Minibinder design against esterase YbfF

The target is esterase YbfF from Betaproteobacteria, and the sequence used may be just one domain of it. The site is a patch of helices, an adjoining strand and loops, mostly near the C-terminus. An 87-residue binder meets it mainly through four strands. All structures and changes in binding here are computed, not measured.

Target sequence: MSFESLAVQRWALPNGIELHGVRAGNGVPLIFIHGAMGDWRSWEAQWSAFTAHFDCISYSRRFSFPNQNHQPSPHHSALDEAQDLVHLLNLLNIDKAILVGSSYGGFTALALAVQAPQRIQALVAVEPPMMKYAYFTPEGRDIADAFRTGTIEPANAAFREGDDVLAAQIMTGGINGATSAVASGAAMEKRLQNLQAMKMIALSSDEFPLIPPEQLAALPMPVLLMSGLNTQPVHKAIFDNVVVAMPNAKAVRVAGAGHGVSREQAAFFNTTVLAFLAESSTL

Starting binder: DIILFPEKEEKSVGVAAQDNDSKTAISIAVQPDDDGKNITVNVMMTDGDDEEVQELAEELKEEVKGMTLDEVEKFLKKFAIEKIKAS

Predicted structure:
């Protein structure tokens, strides 16, 4: 059965949020968490490899396609996404799960790990945008400030002027690189479907709240951190400081990949995560 | 026991091997670029330091030159098993 043919399920959470996603496979529950600009479909390259070993769920975050959540959220962040995920785990009667998060989904995974570590068997995070971590070094501060003025502020201005498509183009180009700014065909259709999600992060009063380094250092579960060698400077600056804060985490840097490691080097991502999870299952 | 995790994509091949007894693992993937001039090799080892991983990746680039993806997959399966047994 193809990934796009899977029956999309709808989950009504007690906080009034409805989430959509797909579920397949057997064994330990494994939850895929997509980044700022995607949805449950972002994990197509992972699905068959992981459903062969795990009970996999790929869900769309609160404001991502195809969810229809319209609640005002002027302070929306990964902390709210983490609470939605706790509600989802409870609804599905999942006591512990493996979390595999990319970008903002990785930030969501780390936020949940700090809030409810007993719910996580193992955690994989790809370039989580812990933006405040860039500011821990002078070089990172300069890089983060350049990203703020060159990407964040122009994208926010475009959103405030109602040009959501331009805003998304600026945001995507800054996050993934200039060649990613322009989209067409199916990629453009998916971007248009996720403008609300991008806007809710971009215009949040604190989209990147600080998770204190000492709380990351204290996490008890196995953690794998992954970054692309060709990623944008801001992601590298953040990642370097996150790795310093998590000396017990395994850190892997991937040649031939930028920000989207799981898509850009899918074969290595899949084998590495599977190996990490197989080794860690006895913890 | 040694468990294999083979992965084949349109333009890349990966293999991981995990030894349940020693709790060690290796993950390797090979991706030639579109014109075949460059080969990307990535390696992860549970007990390997960065230098050892980098040296192995460069060695594998030379070993797989000229191979088809099917040949690379067969090579990596054998290599990963032998490497993890030797650790």
């Amino acid at each position: 059965m193809s990934f796009e043919s899977l029956a999309v399920q709808r989950w009504a959470l007690p906080n009034g949020i409805e989430l959509h996603g797909v579920r397949a496979g057997n064994g330990v529950p494994l939850i895929f968490i997509h980044g700022a600009m995607g949805d449950w479909r972002s994990w197509e390259a992972q699905w068959s490899a992981f459903t062969a070993h795990f009970d996999c769920i790929s869900y769309s975050r609160r404001f991502s396609f195809p969810n229809q959540n319209h609640q005002p959220s002027p302070h929306h962040s990964a902390l709210d996404e983490a609470q939605d995920l706790v509600h989802l785990l409870n609804l599905l009667n999942i006591d512990k799960a493996i979390l595999v998060g990319s970008s903002y989904g990785g930030f969501t995974a780390l936020a949940l790990a700090v809030q409810a570590p007993q719910r996580i068997q193992a955690l994989v995070a790809v370039e989580p945008p812990m933006m405040k971590y860039a500011y821990f070094t002078p070089e990172g501060r300069d890089i983060a400030d350049a990203f703020r003025t060159g990407t964040i502020e122009p994208a926010n201005a475009a959103f405030r002027e109602g040009d959501d498509v331009l805003a998304a183009q600026i945001m995507t180009g800054g996050i993934n690189g200039a060649t990613s700014a322009v989209a067409s065909g199916a990629a453009m259709e998916k971007r248009l479907q996720n403008l609300q999600a991008m806007k809710m992060i971009a215009l949040s009063s604190d989209e990147f709240p600080l998770i204190p380094p000492e709380q990351l250092a204290a996490l008890p579960m196995p953690v794998l951190l992954m970054s692309g060698l060709n990623t944008q400077p801001v992601h590298k600056a953040i990642f370097d400081n996150v790795v310093v804060a998590m000396p017990n985490a395994k850190a892997v840097r991937v040649a031939g990949a930028g920000h989207g490691v799981s898509r850009e080097q899918a074969a290595f991502f899949n084998t590495t995560v599977l190996a990490f999870l197989a080794e860690s299952s006895t913890l | 026991d040694i468990i294999l995790f083979p992965e084949k994509e349109e333009k890349s091949v990966g293999v991981a091997a995990q030894d349940n007894d020693s709790k060690t693992a290796i993950s390797i993937a090979v991706q030639p670029d579109d014109d075949g001039k460059n080969i990307t090799v990535n390696v992860m080892m549970t007990d390997g330091d960065d230098e050892e991983v980098q040296e192995l990746a460069e060695e594998l680039k030379e070993e797989v030159k000229g191979m088809t993806l099917d040949e690379v997959e067969k090579f990596l399966k054998k290599f990963a098993i032998e490497k993890i047994k030797a650790s």

Each trial is compared with the working design, the best so far.

The first trial makes the swaps A25V and S27L on binder strand 3. A25 grazes target A275, while S27 packs against and hydrogen-bonds to target T271 and T272. With these swaps, the binder's predicted hold loosens greatly. No reliable bound structure emerges. Larger side chains may not fit so close to the helix, though either swap could be responsible.

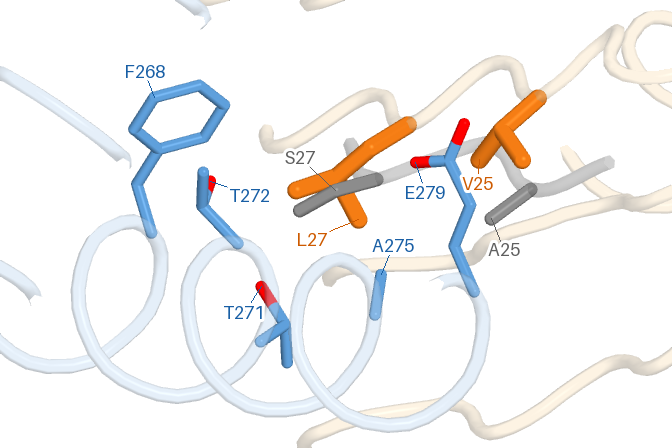
S27L and A25V near target T271, T272 and A275, with old side chains gray, new ones orange and target residues blue. Each close-up shows one of several predicted models, with close polar atoms joined by dashes; the text follows the consensus of the predictions, so the two can differ.

Next is E9Y on strand 1, where the glutamate rests on target A267. After this swap, the binder is predicted to bind tighter, and it becomes the working design. Y9 keeps A267 and hydrogen-bonds to target N270, as binder E7 stops doing so. The ring may cover this alanine-rich surface better than a charged group.

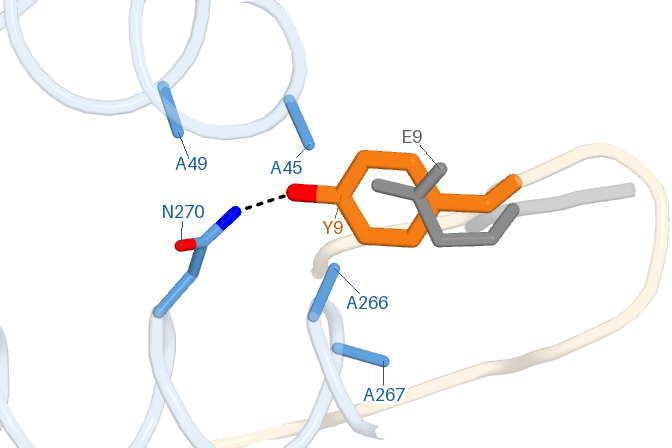
E9Y beside target A266, A267 and N270.

P32I and M44Y follow. P32 has no steady contact, and M44, on strand 4, lies against target K250, F268 and T272. The predicted change in binding is an increase, and both swaps are carried forward. Y44 extends the packing to V252, A275 and E279 and hydrogen-bonds to K250 and E279. A ring with a polar tip plausibly suits this hydrophobic patch with charged edges. I32 makes no lasting contact, but neither swap is tested alone.

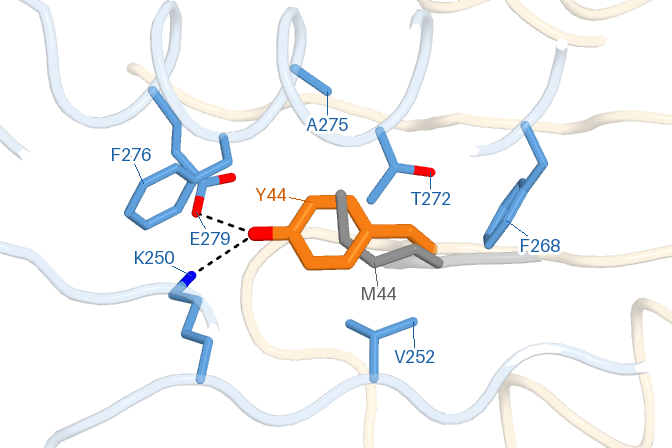
M44Y among target K250, V252, F268, T272 and E279.

The next trial combines F5L, E7M and A16I. F5 covers target H53, L274 and A278, E7 touches A267, N270 and T271, and A16 sits on T271. If these swaps are applied, binding is expected to stay about flat, so they are dropped. L5 only brushes H53, while M7 and I16 both reach L274. Gains and losses may cancel.

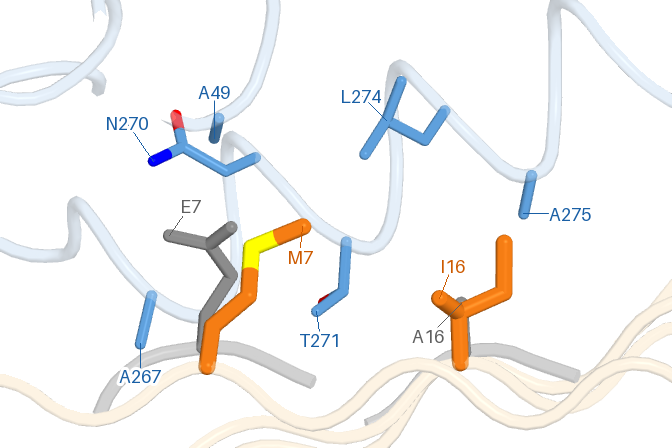
E7M and A16I near target N270, T271 and L274.

Y9H, V13I and S27A come next. Y9 packs on target A266 and A267 and hydrogen-bonds to N270 and the A45 backbone, V13 skims A267, and S27 bonds to T271 and T272. With these swaps, the modelled hold is essentially unchanged, and the working design stands. H9 keeps only A267, and I13 still just skims it. A27 packs on both threonines without hydrogen bonds, suggesting that small size matters more there than the hydroxyl.

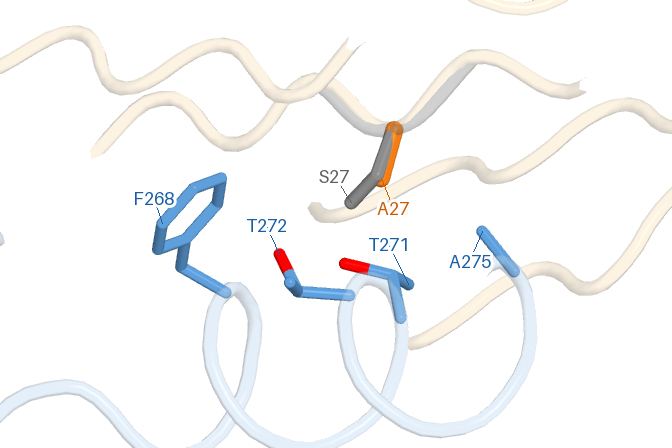
S27A facing target T271 and T272.

E7D shortens a side chain that touches target A267, N270 and T271. After this swap, the binder is expected to bind about as before, and the change is not adopted. D7 keeps only N270, including the hydrogen bond, so the extra reach of glutamate seems dispensable.

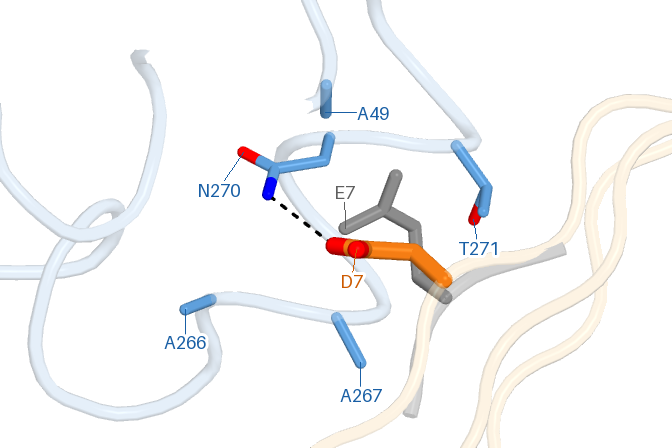
E7D near target A267, N270 and T271.

Then come F5E, A29V and T40I. F5 lies on target H53, L274 and A278, A29 on A267 and F268, and T40 on A255. The prediction is a large decrease in binding, and the set is discarded. V29 and I40 keep the same partners, but E5 has no stable contact and binder E7 loses N270. A charge facing a largely nonpolar patch is a plausible cause, as is crowding at position 29.

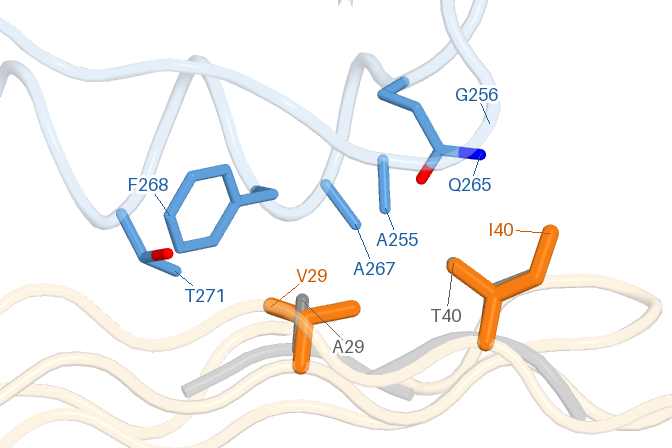
A29V and T40I near target A255, A267 and F268.

N42Y changes a strand 4 residue that packs on target V254, A255 and F268 and hydrogen-bonds to the A255 backbone. If it is applied, binding is expected to fall sharply, so N42 stays. Y42 retains those contacts and adds Q265, so the local contacts do not explain the drop. Binder E7 loses A267 and N270, hinting that the ring disturbs how the sheet sits.

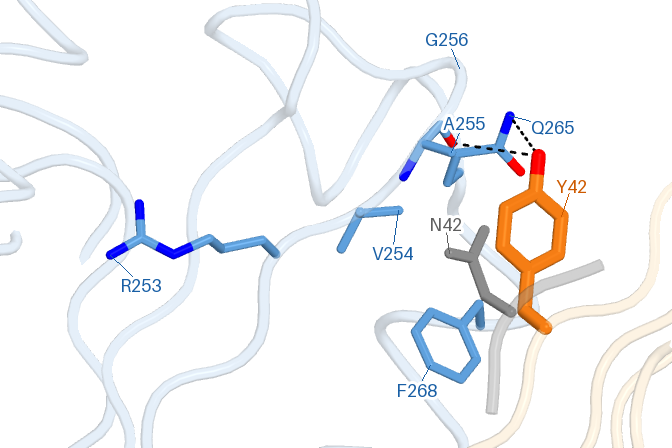
N42Y among target V254, A255, Q265 and F268.

E7D returns alongside S12Q and Q18Y on strand 2. E7 touches target A267, N270 and T271, S12 grazes A267, and Q18 rests on A278. With these swaps, the predicted hold tightens, and all three enter the working design. D7 keeps N270, which binder Y9 gives up along with A267. Q12 hydrogen-bonds to the backbone of E264, A266 and A267, and Y18 spreads across A278 and E279. Since E7D alone makes little difference, the gain probably involves strand 2.

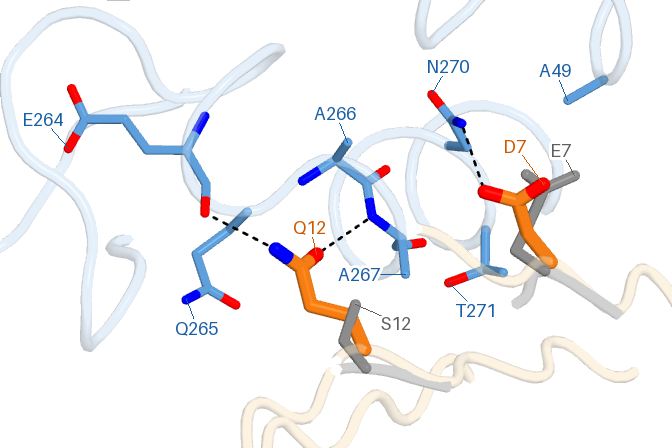
E7D and S12Q near target E264, A266, A267 and N270.

S27A is now joined by Q31K and I32F. S27 hydrogen-bonds to target T271 and T272, Q31 does so to Q265, and I32 has no regular partner. After these swaps, the binder is predicted to bind much as before, and none is kept. A27 again packs on the threonines, K31 bonds to the E264 backbone, and F32 finds no steady contact. Position 31 apparently accepts either long polar side chain.

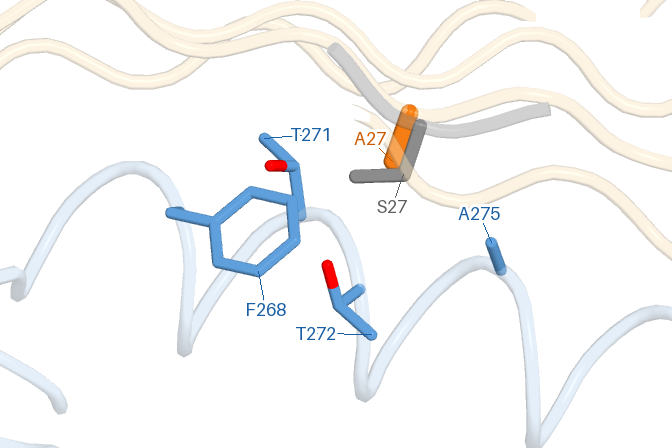
S27A beside target T271 and T272.

G14K adds a side chain on strand 2, where glycine lightly touches target A267 and T271. The computed change is a large loss of binding, and the swap is rejected. The complex can no longer be modelled with confidence. There is probably too little room between strand and helix for a long side chain.

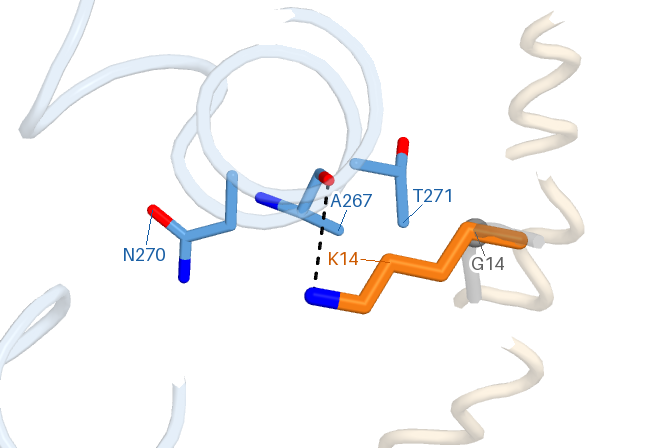
G14K facing target A267, N270 and T271.

G14E, Y18P and T46L go in together. G14 lies near target A267 and T271, Y18 covers A278 and E279, and the loop residue T46 hydrogen-bonds to E279. If they are applied, predicted binding drops steeply, so the working design is retained. E14 bonds to T271, but the binder shifts and its F5 leaves H53, L274 and A278. P18 has no steady contact, and L46 touches E279 without the hydrogen bond. Crowding at 14 or proline distorting the strand could each contribute.

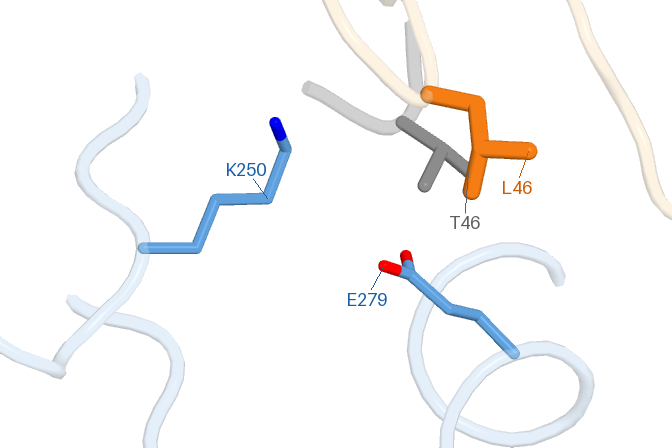
T46L near target K250 and E279.

D7S and Q31K alter residues that hydrogen-bond to target N270 and Q265, respectively. With this pair, the expected hold is about the same, and it is set aside. S7 still bonds to N270, and K31 bonds to the E264 backbone. A negative charge seems unnecessary at position 7.

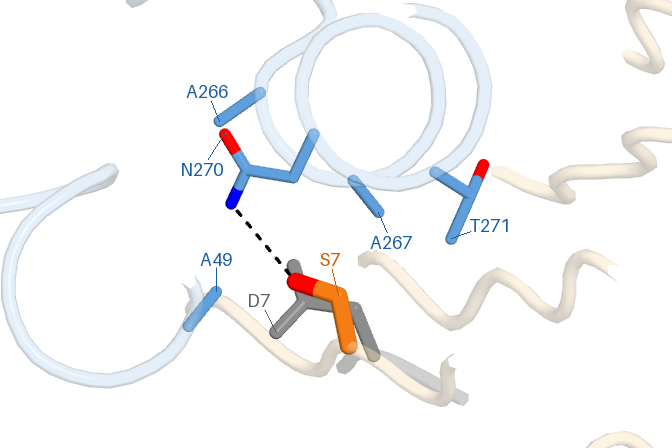
D7S beside target N270.

Q12Y and Y18A follow. Q12 bonds to the target backbone at E264, A266 and A267, and Y18 lies over A278 and E279. After these swaps, the binder is predicted to bind more loosely, and they are dropped. Y12 makes extensive contacts from Q265 to F268, whereas A18 hardly reaches A278. Losing the ring at 18 may be the cost, though Y12 cannot be ruled out.

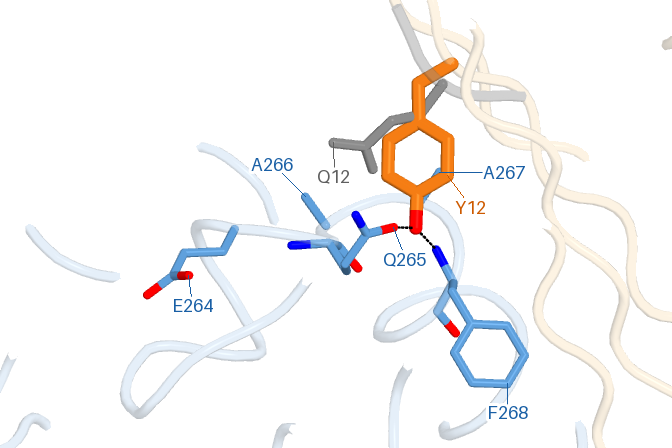
Q12Y against target Q265, A266, A267 and F268.

Next are Y9I, I28V and A29K. Y9 rests on target A45 and A266, I28 brushes F268 and T271, and A29 sits against A267 and F268. The predicted change is a large decrease, and none is carried forward. I9 trades A45 for A267, V28 loses contact, and K29 keeps its neighbours while bonding to Q265. Both trials that enlarge A29 fare poorly, suggesting limited room, but neither isolates it.

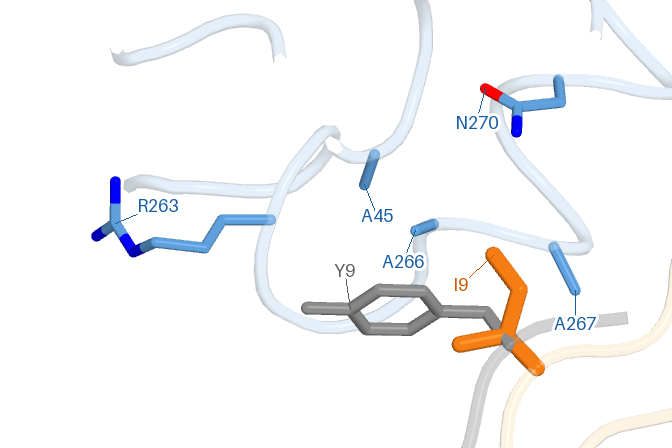
Y9I near target A45, A266 and A267.

Q12S removes the amide that bonds to the backbone of target E264, A266 and A267. If it is applied, computed binding stays roughly level, and Q12 remains. S12 only grazes A267, and binder Q31 loses its bond to Q265. These bonds evidently add little, which points to Y18 as the likelier source of the earlier three-swap gain.

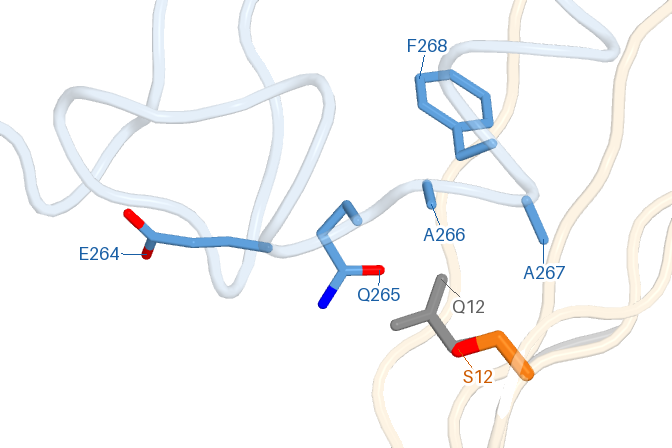
Q12S near target E264, A266 and A267.

Y18F takes the hydroxyl off the ring lying on target A278 and E279. With this swap, the predicted hold is practically unchanged, and Y18 stays. F18 packs on the same residues, so the ring appears to be what counts.

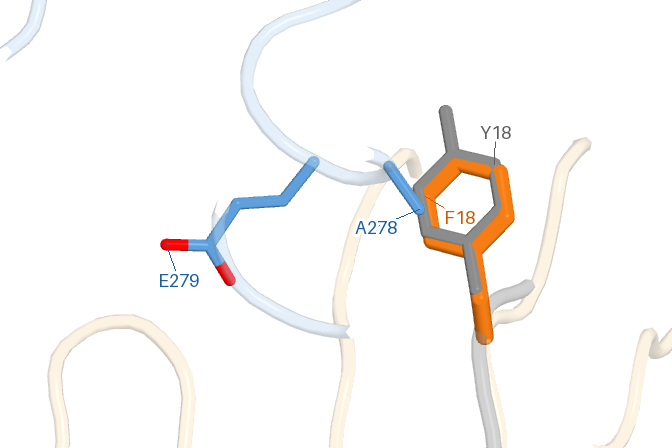
Y18F over target A278 and E279.

The best design carries E7D, E9Y, S12Q, Q18Y, P32I and M44Y. It is predicted to bind far better than the start, with a confidently modelled interface.

Final binder: DIILFPDKYEKQVGVAAYDNDSKTAISIAVQIDDDGKNITVNVYMTDGDDEEVQELAEELKEEVKGMTLDEVEKFLKKFAIEKIKAS

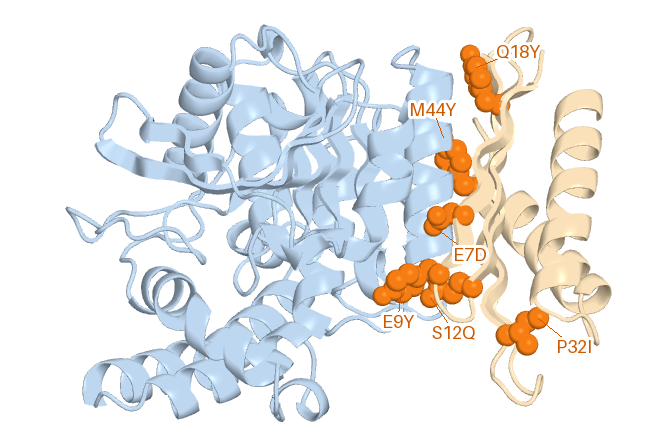
The final complex, with the target pale blue, the binder pale orange and side chains that differ from the start as orange spheres.

The predictions favor a sheet that lies close against the target helix running from A266 to E279, with aromatic side chains around its edges. On the binder, these are F5 over target H53, L274 and A278, Y9 by A45 and A266, tyrosine or phenylalanine at 18 over A278 and E279, and Y44 across K250, F268, T272 and E279. Only E9Y shows a predicted gain on its own, so the case for the others is inferred.

Where the sheet meets the helix, the predictions favor small binder residues: glycine at 14, serine or alanine at 27, and probably alanine at 25 and 29. Asparagine suits position 42, by the target's A255 backbone, while positions 7, 12 and 31 tolerate different polar side chains. The predictions disfavor lysine at 14 and tyrosine at 42 and, less certainly, other bulk at the small positions, a negative charge at 5, and alanine or proline at 18.